Near the very start of the target's chain, in a short loop leading into its first helix, sits a methionine whose long, flexible side chain lies at the centre of this site. Residues from two different loops of the binder reach it, and acidic residues of the following helix lie close by. A binder here therefore has to satisfy grease and negative charge side by side. The target is a carrier domain-containing protein from Drancourtella sp. An12, and the chain shown may be only one domain of it. Carrier domains ferry covalently attached intermediates between enzymes. The binder is a nanobody. All structures below were modelled, and every effect on binding was a computed estimate of the interface, with nothing measured at the bench.

Target sequence: MVFMTVQEAKEDIIQSIIKITETEAEVTENTEVVHGLGLASMEVFMLLGELEDIYGIDLSPKMVEHVKTVGELCNIIIDRLRG

Starting nanobody sequence: QVQLVESGGGLVQAGGSLRLSCAASGRTSSIKATGWFRQAQGKEREFVATIMWITGRTYYTNSVKGRFTISRDDATNTVYLQMNSLKPEDTAIYYCAAEVRFIIGVISGTSKYDYWGQGTQVTVSS

The two are predicted to dock like this:
Amino acid sequence: MVFMTVQEAKEDIIQSIIKITETEAEVTENTEVVHGLGLASMEVFMLLGELEDIYGIDLSPKMVEHVKTVGELCNIIIDRLRG
Amino acid sequence: QVQLVESGGGLVQAGGSLRLSCAASGRTSSIKATGWFRQAQGKEREFVATIMWITGRTYYTNSVKGRFTISRDDATNTVYLQMNSLKPEDTAIYYCAAEVRFIIGVISGTSKYDYWGQGTQVTVSS
């Protein structure tokens, strides 16, 4: 059997974030979503909407209100994908 | 909806090479992964290879590693399977499959793939 690991799924999500934001910054799990990606407040909401569309999930404000890093955002998305 | 059309199948001598193409049309921006499966007469459909569209990460079944290469062309929404060092055991109908839901877990499972092509026959003579 051939598996996608959770870490490989995180790498996919990080690449999606890079493509959506068009950032030139290095992006890792420790990158801060706002500061590290260079996003204005409105751009954060747009990023979340694009991720919802790409992954077919709901990312309500309540689910992400405490998210600070890309890794934390990835974990929420992965949790929504797995159920 | 996504439609997949395979091409490039045929008869080839053992040790030879063949390149399969999978052209996608429709809502192609929704595709997350494209893979190849094969089914030999009297056997179950088995996983061959998959490529993730965002990262380009590839996955292969062990029996084809080093011989088969999956690749993609974003401009034409086409995925290729380059098959080298072909063996009679590679004889099968080859199916292209696309995932539009991002499902974490078993890459080799048919349930990961939402759309399938009609298949193309590959026959490797000894």

Residues are numbered sequentially along each chain as shown, so the nanobody numbers are not those of an antibody numbering scheme.

The methionine is Met4 of the target. It belongs to the loop Met1-Val2-Phe3-Met4, beside a helix carrying Glu8, Ala9, Glu11, Asp12, Gln15, Ser16 and Lys19. Tyr55 and, near the far end of the chain, Ile78, Leu81 and Arg82 complete the surface. In the starting model, the binder's CDR3 ran along the target's loop: Gly105 and Ile107 made backbone-to-backbone hydrogen bonds with Met4 and Val2, and Ser108 bonded to Val2 through both its backbone and its side chain. Phe102 and Ile104, also in CDR3, covered the greasy patch around Ala9 and Leu81. From CDR2, Arg57 formed salt bridges with the target's Glu8 and Glu11, Tyr59 hydrogen-bonded to Glu8 while resting on Val2 and Met4, and Met52 touched Met4.

The first variant combined M52R in CDR2 with I107V in CDR3. With M52R and I107V, the overall complex was predicted to be more tightly bound, and the pair became the incumbent. Met52 had offered only a hydrophobic contact with the target's Met4. Arg52 kept that contact and added a salt bridge with Asp12, a sensible match of positive to negative charge. Val107 retained the backbone hydrogen bond with Val2 and the contacts with Val2, Phe3 and Met4, despite being one methylene shorter. The binder's Ile54 gained contact with Ser16 but lost its backbone hydrogen bond to Lys19. The salt bridge is the likeliest source of the gain, though the two substitutions were not separated.

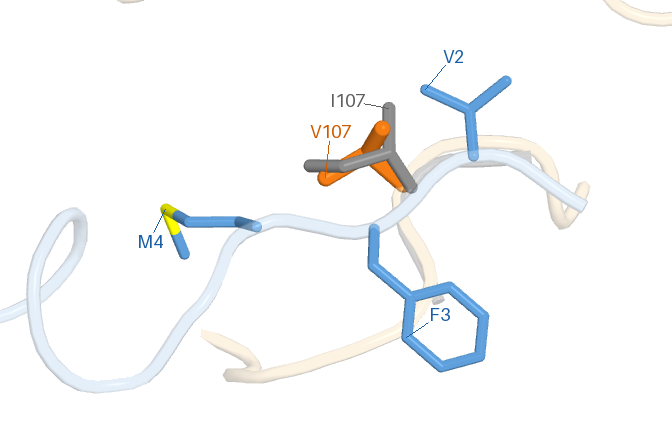
I107V beside the target's Val2, Phe3 and Met4, with the old side chain in gray, the new one in orange and the target's residues in blue. Dashes in these pictures mark polar contacts in a single prediction; only those that persist from model to model count as bonds in the text.

The next variant changed a single CDR3 residue, I104L. Per the model, I104L probably boosted affinity for the target, and it was carried forward. Ile104 had rested against the target's Ala9, Ile78 and Leu81; Leu104 kept Ile78 and Leu81 but let go of Ala9, and the neighbouring Phe102 lost Ala9 too. Leucine and isoleucine are equally greasy and differ only in where they branch, so a better fit of shape is possible. The contact list, which if anything shrank, does not explain the improvement.

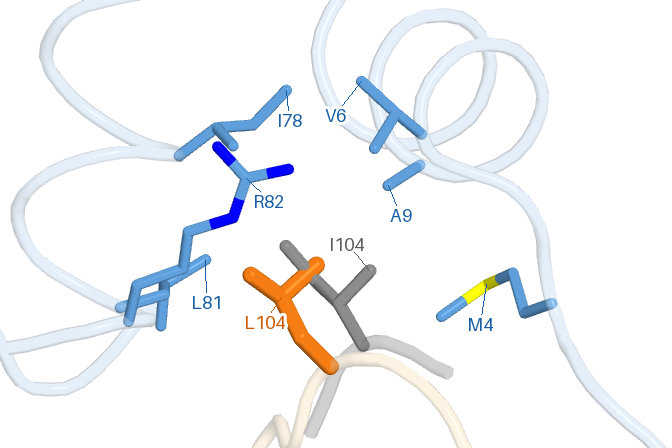
I104L near the target's Ala9, Ile78, Leu81 and Arg82.

I54T in CDR2 was then tried together with L104I, which put back the original CDR3 residue. For the I54T and L104I variant, binding to the target probably deteriorated, and by a large margin, so the incumbent stayed. The binder's Ile54 had lain across Asp12, Gln15, Ser16 and Lys19; Thr54 reached only Asp12. Ile104 meanwhile regained Ala9 and Arg82 while holding Ile78 and Leu81. Since isoleucine at 104 had already featured in a design only plainly behind the incumbent, the depth of this fall suggests that the smaller, more polar Thr54 did much of the harm.

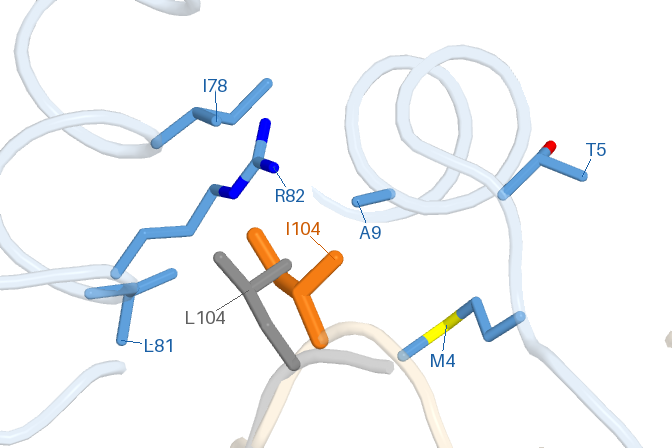
L104I near the target's Ala9, Ile78, Leu81 and Arg82.

Y59W exchanged one aromatic CDR2 residue for a larger one. Carrying Y59W, the complex with the target was predicted to be far less stable than the incumbent, and the substitution was dropped. Tyr59 had touched the target's Val2, Phe3, Met4 and Glu8 and hydrogen-bonded to Glu8. Trp59 kept that hydrogen bond and lost only Phe3. So small a change in contacts does not account for so large a penalty; the extra bulk may simply have suited the space poorly.

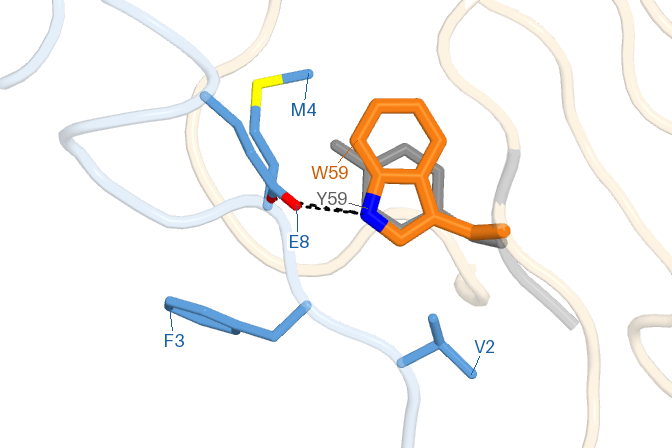
Y59W beside the target's Val2, Phe3, Met4 and Glu8.

L104Q placed a polar amide at the CDR3 position that had just gained from leucine. The L104Q variant was predicted to lose a great deal of affinity for the target, leaving the incumbent in place. Leu104 had been settled against Ile78 and Leu81, whereas the model could not place the glutamine variant reliably, so its contacts cannot be read. A polar side chain facing two aliphatic ones is a plausible reason.

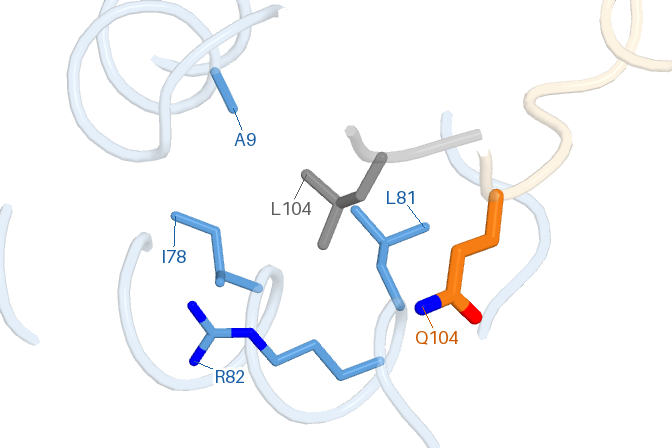
L104Q laid onto the earlier design's pose, near the target's Ala9, Ile78, Leu81 and Arg82.

Two neighbouring CDR3 residues changed next, F102M and I103L. Swapping in F102M and I103L left the binder a much weaker one by prediction, and neither was kept. Phe102 had contacted the target's Met4, Asp12, Tyr55 and Leu81; Met102 held all four and added Ala9. Position 103 only grazed Met4 before and after. Leu104 gained Arg82, while Tyr59 lost Phe3. Contacts this well preserved do not explain the drop. The loss of an aromatic ring at 102 is one candidate, but the pair was not split.

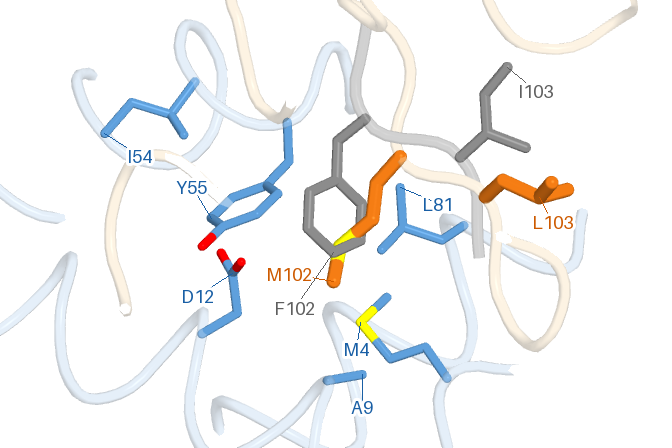
F102M and I103L around the target's Met4, Asp12, Tyr55 and Leu81.

R52M restored the original CDR2 residue and came with W53K next door. With R52M and W53K, the overall complex was predicted to be more loosely bound, a plain setback, and the incumbent remained. Met52 still touched the target's Met4, but the salt bridge with Asp12 was gone. Position 53 made no lasting contact with the target as either tryptophan or lysine. Ser108 gained a backbone-to-backbone hydrogen bond with Val2, while the binder's Ile54 lost Asp12 and Tyr59 lost Phe3. The missing charge pair fits the result, though W53K may have contributed.

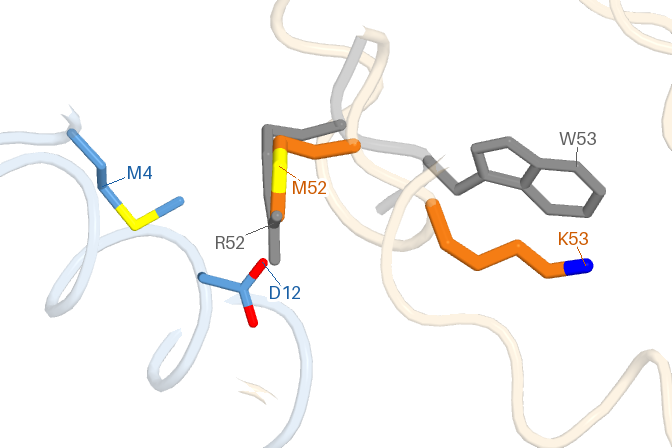
R52M and W53K near the target's Met4 and Asp12.

F102V cut the CDR3 phenylalanine down to a small aliphatic residue. Per the model, F102V probably lowered affinity for the target, and severely, so Phe102 was retained. Val102 kept Tyr55 and Leu81 but no longer reached Met4 or Asp12. Val106 picked up Met1 and Tyr59 lost Phe3. Here a single substitution was tested alone, and the likely reason is size: valine is too small to cover what phenylalanine covered.

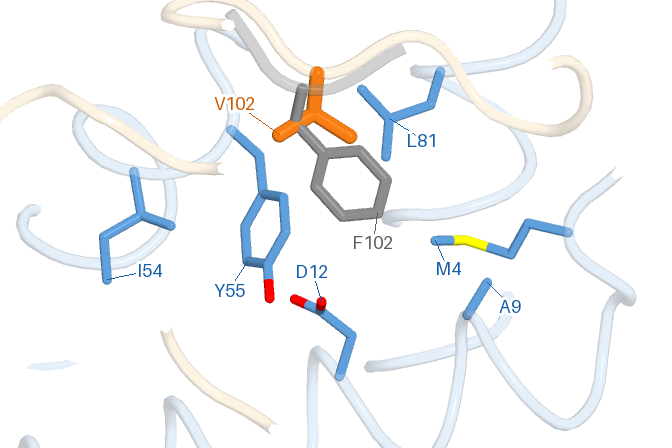
F102V among the target's Met4, Asp12, Tyr55 and Leu81.

S29Y in CDR1 was paired with V107I, a return to the original residue in CDR3. For the S29Y and V107I variant, binding to the target probably deteriorated, by a plain margin, and the incumbent was unchanged. Residue 29 had no lasting contact in either form. Ile107 kept its backbone hydrogen bond with Val2 but touched Phe3 where Val107 had touched Met4. Tyr59 lost both Phe3 and Met4, and Val106 gained Met1. The larger isoleucine may have disturbed the packing around the loop, but S29Y cannot be excluded as a cause.

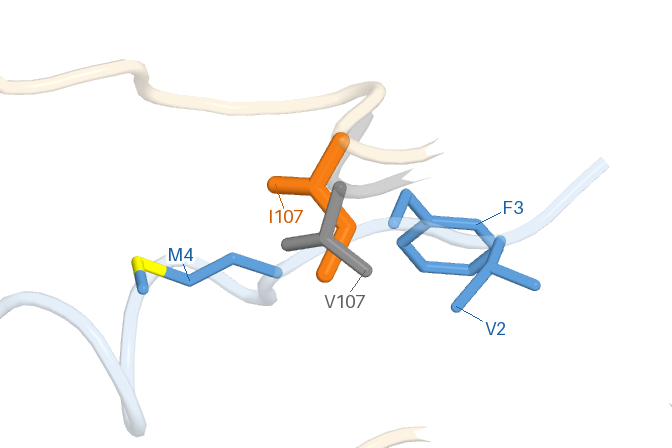
V107I beside the target's Val2, Phe3 and Met4.

K112N lay near the end of CDR3, at the edge of the interface. Carrying K112N, the complex with the target was predicted to be more stable than the incumbent, and Asn112 was carried forward. Lys112 had only skimmed the target's Met4, and Asn112 made no steady contact at all. The gains appeared elsewhere: Phe102 regained Ala9, Leu104 reached Arg82 and Val106 met Met1. Any benefit was therefore probably indirect, and the contacts do not show how it was passed along.

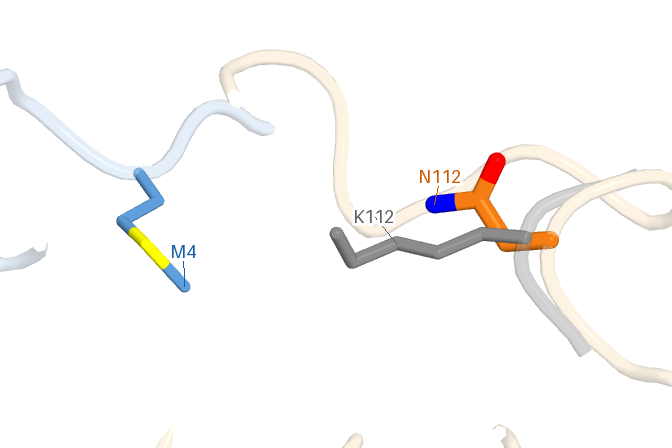
K112N near the target's Met4.

R57V in CDR2 was tested with L104T in CDR3. The R57V and L104T variant was predicted to lose much of its affinity for the target, and the incumbent held. Arg57 had formed salt bridges with Glu8 and Glu11; Val57 merely brushed Glu8. Thr104 kept Leu81 but lost Arg82. An uncharged residue cannot pair with two acids, which probably mattered, but the share owed to each substitution is unknown.

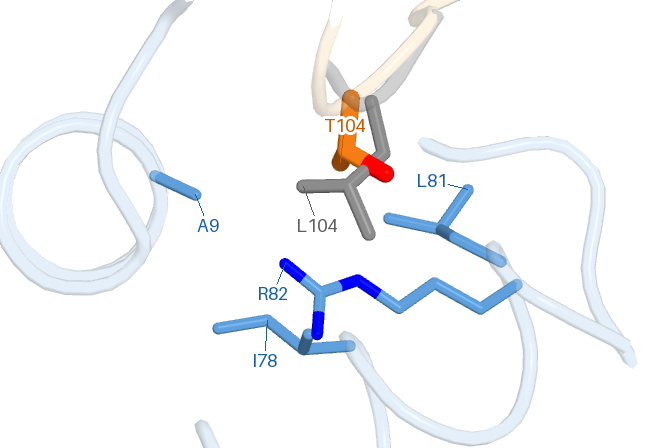
L104T near the target's Ala9, Ile78, Leu81 and Arg82.

L104Q returned, this time alongside V106T. Swapping in L104Q and V106T left the binder far weaker by prediction, so both were set aside. The whole binding pose moved. Gln104 and Thr106 had no stable contacts, where Leu104 had covered Leu81 and Arg82 and Val106 had covered Met1 and Phe3. Contacts from the binder's Ile54 to Lys19, Thr55 to Gln15 and Tyr59 to Phe3 also disappeared. Two greasy anchors had become polar at once, a likely reason for the shift. L104Q had already done badly alone, so the cost of V106T remains unclear.

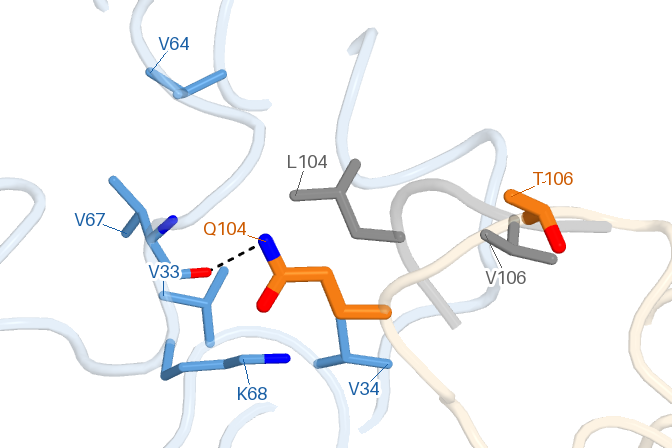
L104Q and V106T, with the old binder laid onto the new pose, near the target's Val33, Val34, Val64, Val67 and Lys68.

Y59K replaced the CDR2 tyrosine with a flexible, positively charged residue. With Y59K, the overall complex was predicted to be much more loosely bound, and Tyr59 stayed. Lysine might look attractive beside the target's Glu8, yet the model found no dependable placement for this variant. Tyr59 had combined a hydrogen bond to Glu8 with contacts to Val2, Phe3 and Met4; lysine has no aromatic ring to cover that greasy stretch.

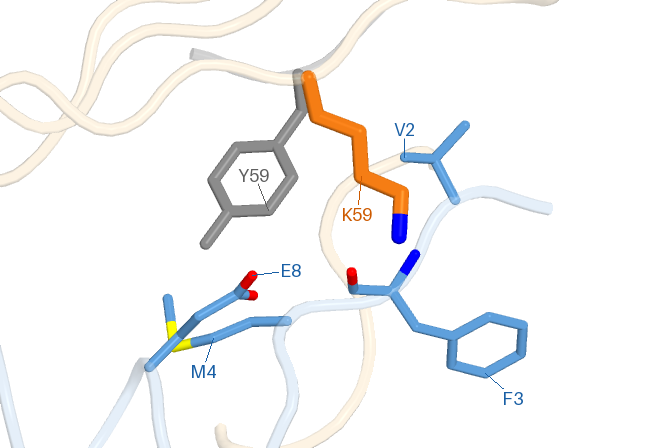
Y59K laid onto the earlier design's pose, beside the target's Val2, Phe3, Met4 and Glu8.

K32Y in CDR1 and R52Y in CDR2 introduced two tyrosines together. Per the model, K32Y and R52Y probably lowered affinity for the target by a large amount, and the incumbent was kept. Tyr32 still lay against the target's Ile54 and gained a side-chain hydrogen bond to that residue's backbone. Tyr52 kept Met4 but gave up the salt bridge with Asp12. The binder's own Ile54 lost Asp12, Tyr59 lost Phe3 and Phe102 lost Ala9. The lost charge pair is a reasonable explanation for part of the fall, but the two tyrosines were never tested apart.

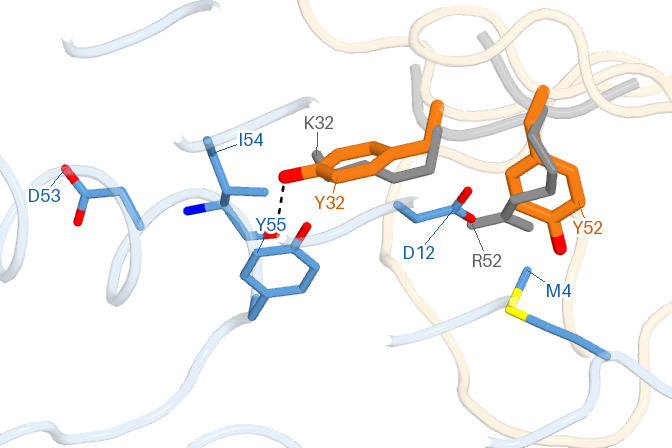
K32Y and R52Y near the target's Met4, Asp12, Ile54 and Tyr55.

S108G removed a small polar side chain from CDR3. For the S108G variant, binding to the target probably deteriorated, plainly but not drastically, and Ser108 was retained. Its side chain had hydrogen-bonded to the backbone of the target's Val2 and rested on that residue. Glycine, with no side chain to do either, only grazed Val2, and Tyr59 lost Phe3. The missing hydrogen bond fits the decline.

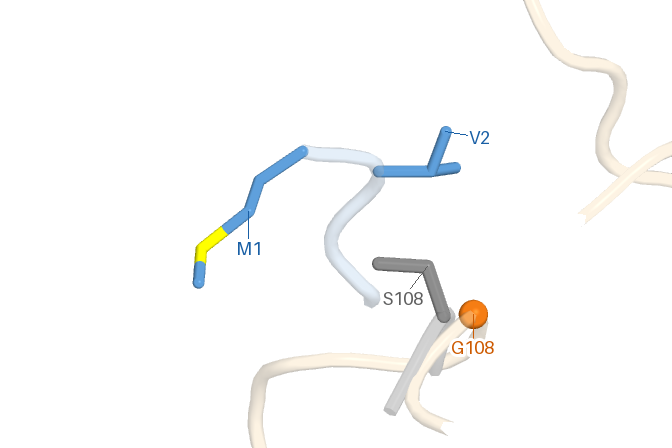
S108G near the target's Met1 and Val2.

Y59F stripped only the hydroxyl from the CDR2 tyrosine. Carrying Y59F, the complex with the target was predicted to be less stable than the incumbent, again by a plain margin, and the substitution was not adopted. Phe59 kept Val2, Phe3, Met4 and Glu8, but the hydrogen bond to Glu8 vanished, and Arg52 lost its contact with Met4. With the ring's contacts intact, the hydroxyl's bond to Glu8 was probably worth having.

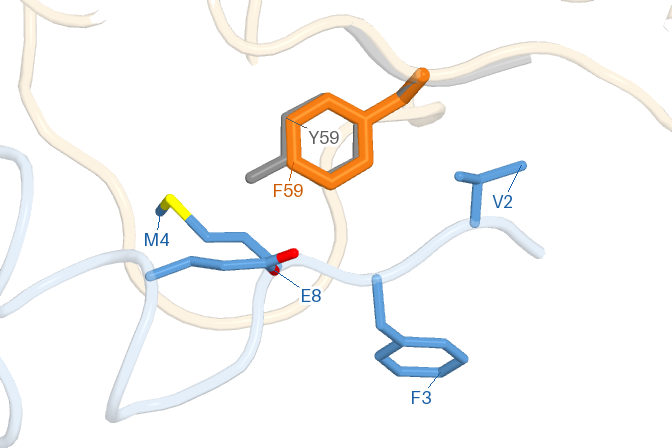
Y59F beside the target's Val2, Phe3, Met4 and Glu8.

The best design overall was thus the incumbent set by K112N, carrying M52R, I104L, I107V and K112N. It was predicted to bind far better than the starting nanobody, with a confidently modelled interface.

Final nanobody sequence: QVQLVESGGGLVQAGGSLRLSCAASGRTSSIKATGWFRQAQGKEREFVATIRWITGRTYYTNSVKGRFTISRDDATNTVYLQMNSLKPEDTAIYYCAAEVRFILGVVSGTSNYDYWGQGTQVTVSS

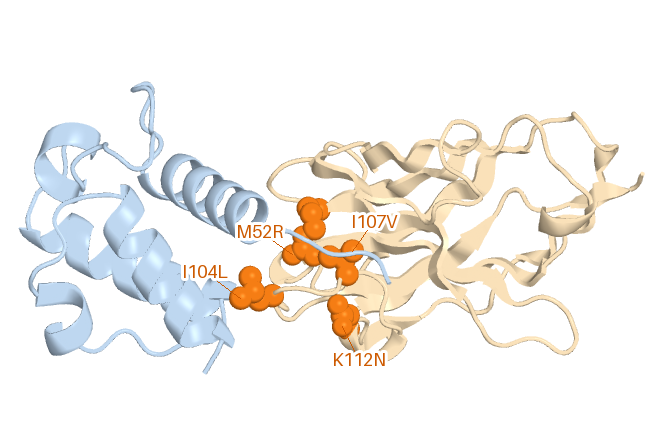
The whole final complex, with the target in pale blue, the binder in pale orange and the side chains that differ from the start as orange spheres.

Taken together, the predictions favored a binder that paired charge with the target's acidic helix and kept its greasy contacts well fitted. Position 52 did best as arginine, which reached Asp12 while still touching Met4; methionine and tyrosine there coincided with losses, though always in company with another substitution. Arg57 appeared worth keeping for Glu8 and Glu11, on the evidence of one paired variant. Position 59 called for tyrosine itself: phenylalanine lost the bond to Glu8, while tryptophan and lysine fared much worse.

In CDR3, position 102 favored phenylalanine over valine and, less certainly, methionine. Position 104 wanted an aliphatic side chain, with leucine ahead of isoleucine and glutamine clearly to be avoided; threonine looked poor, but only in a pair. Valine at 107 was favored over isoleucine, again from paired variants, while Ser108 earned its place through its side-chain bond to Val2. In CDR2, the binder's Ile54 seemed to need its greasy bulk along the helix. Asn112 helped without touching the target steadily, a reminder that a residue at the rim can matter for reasons a contact list does not reveal.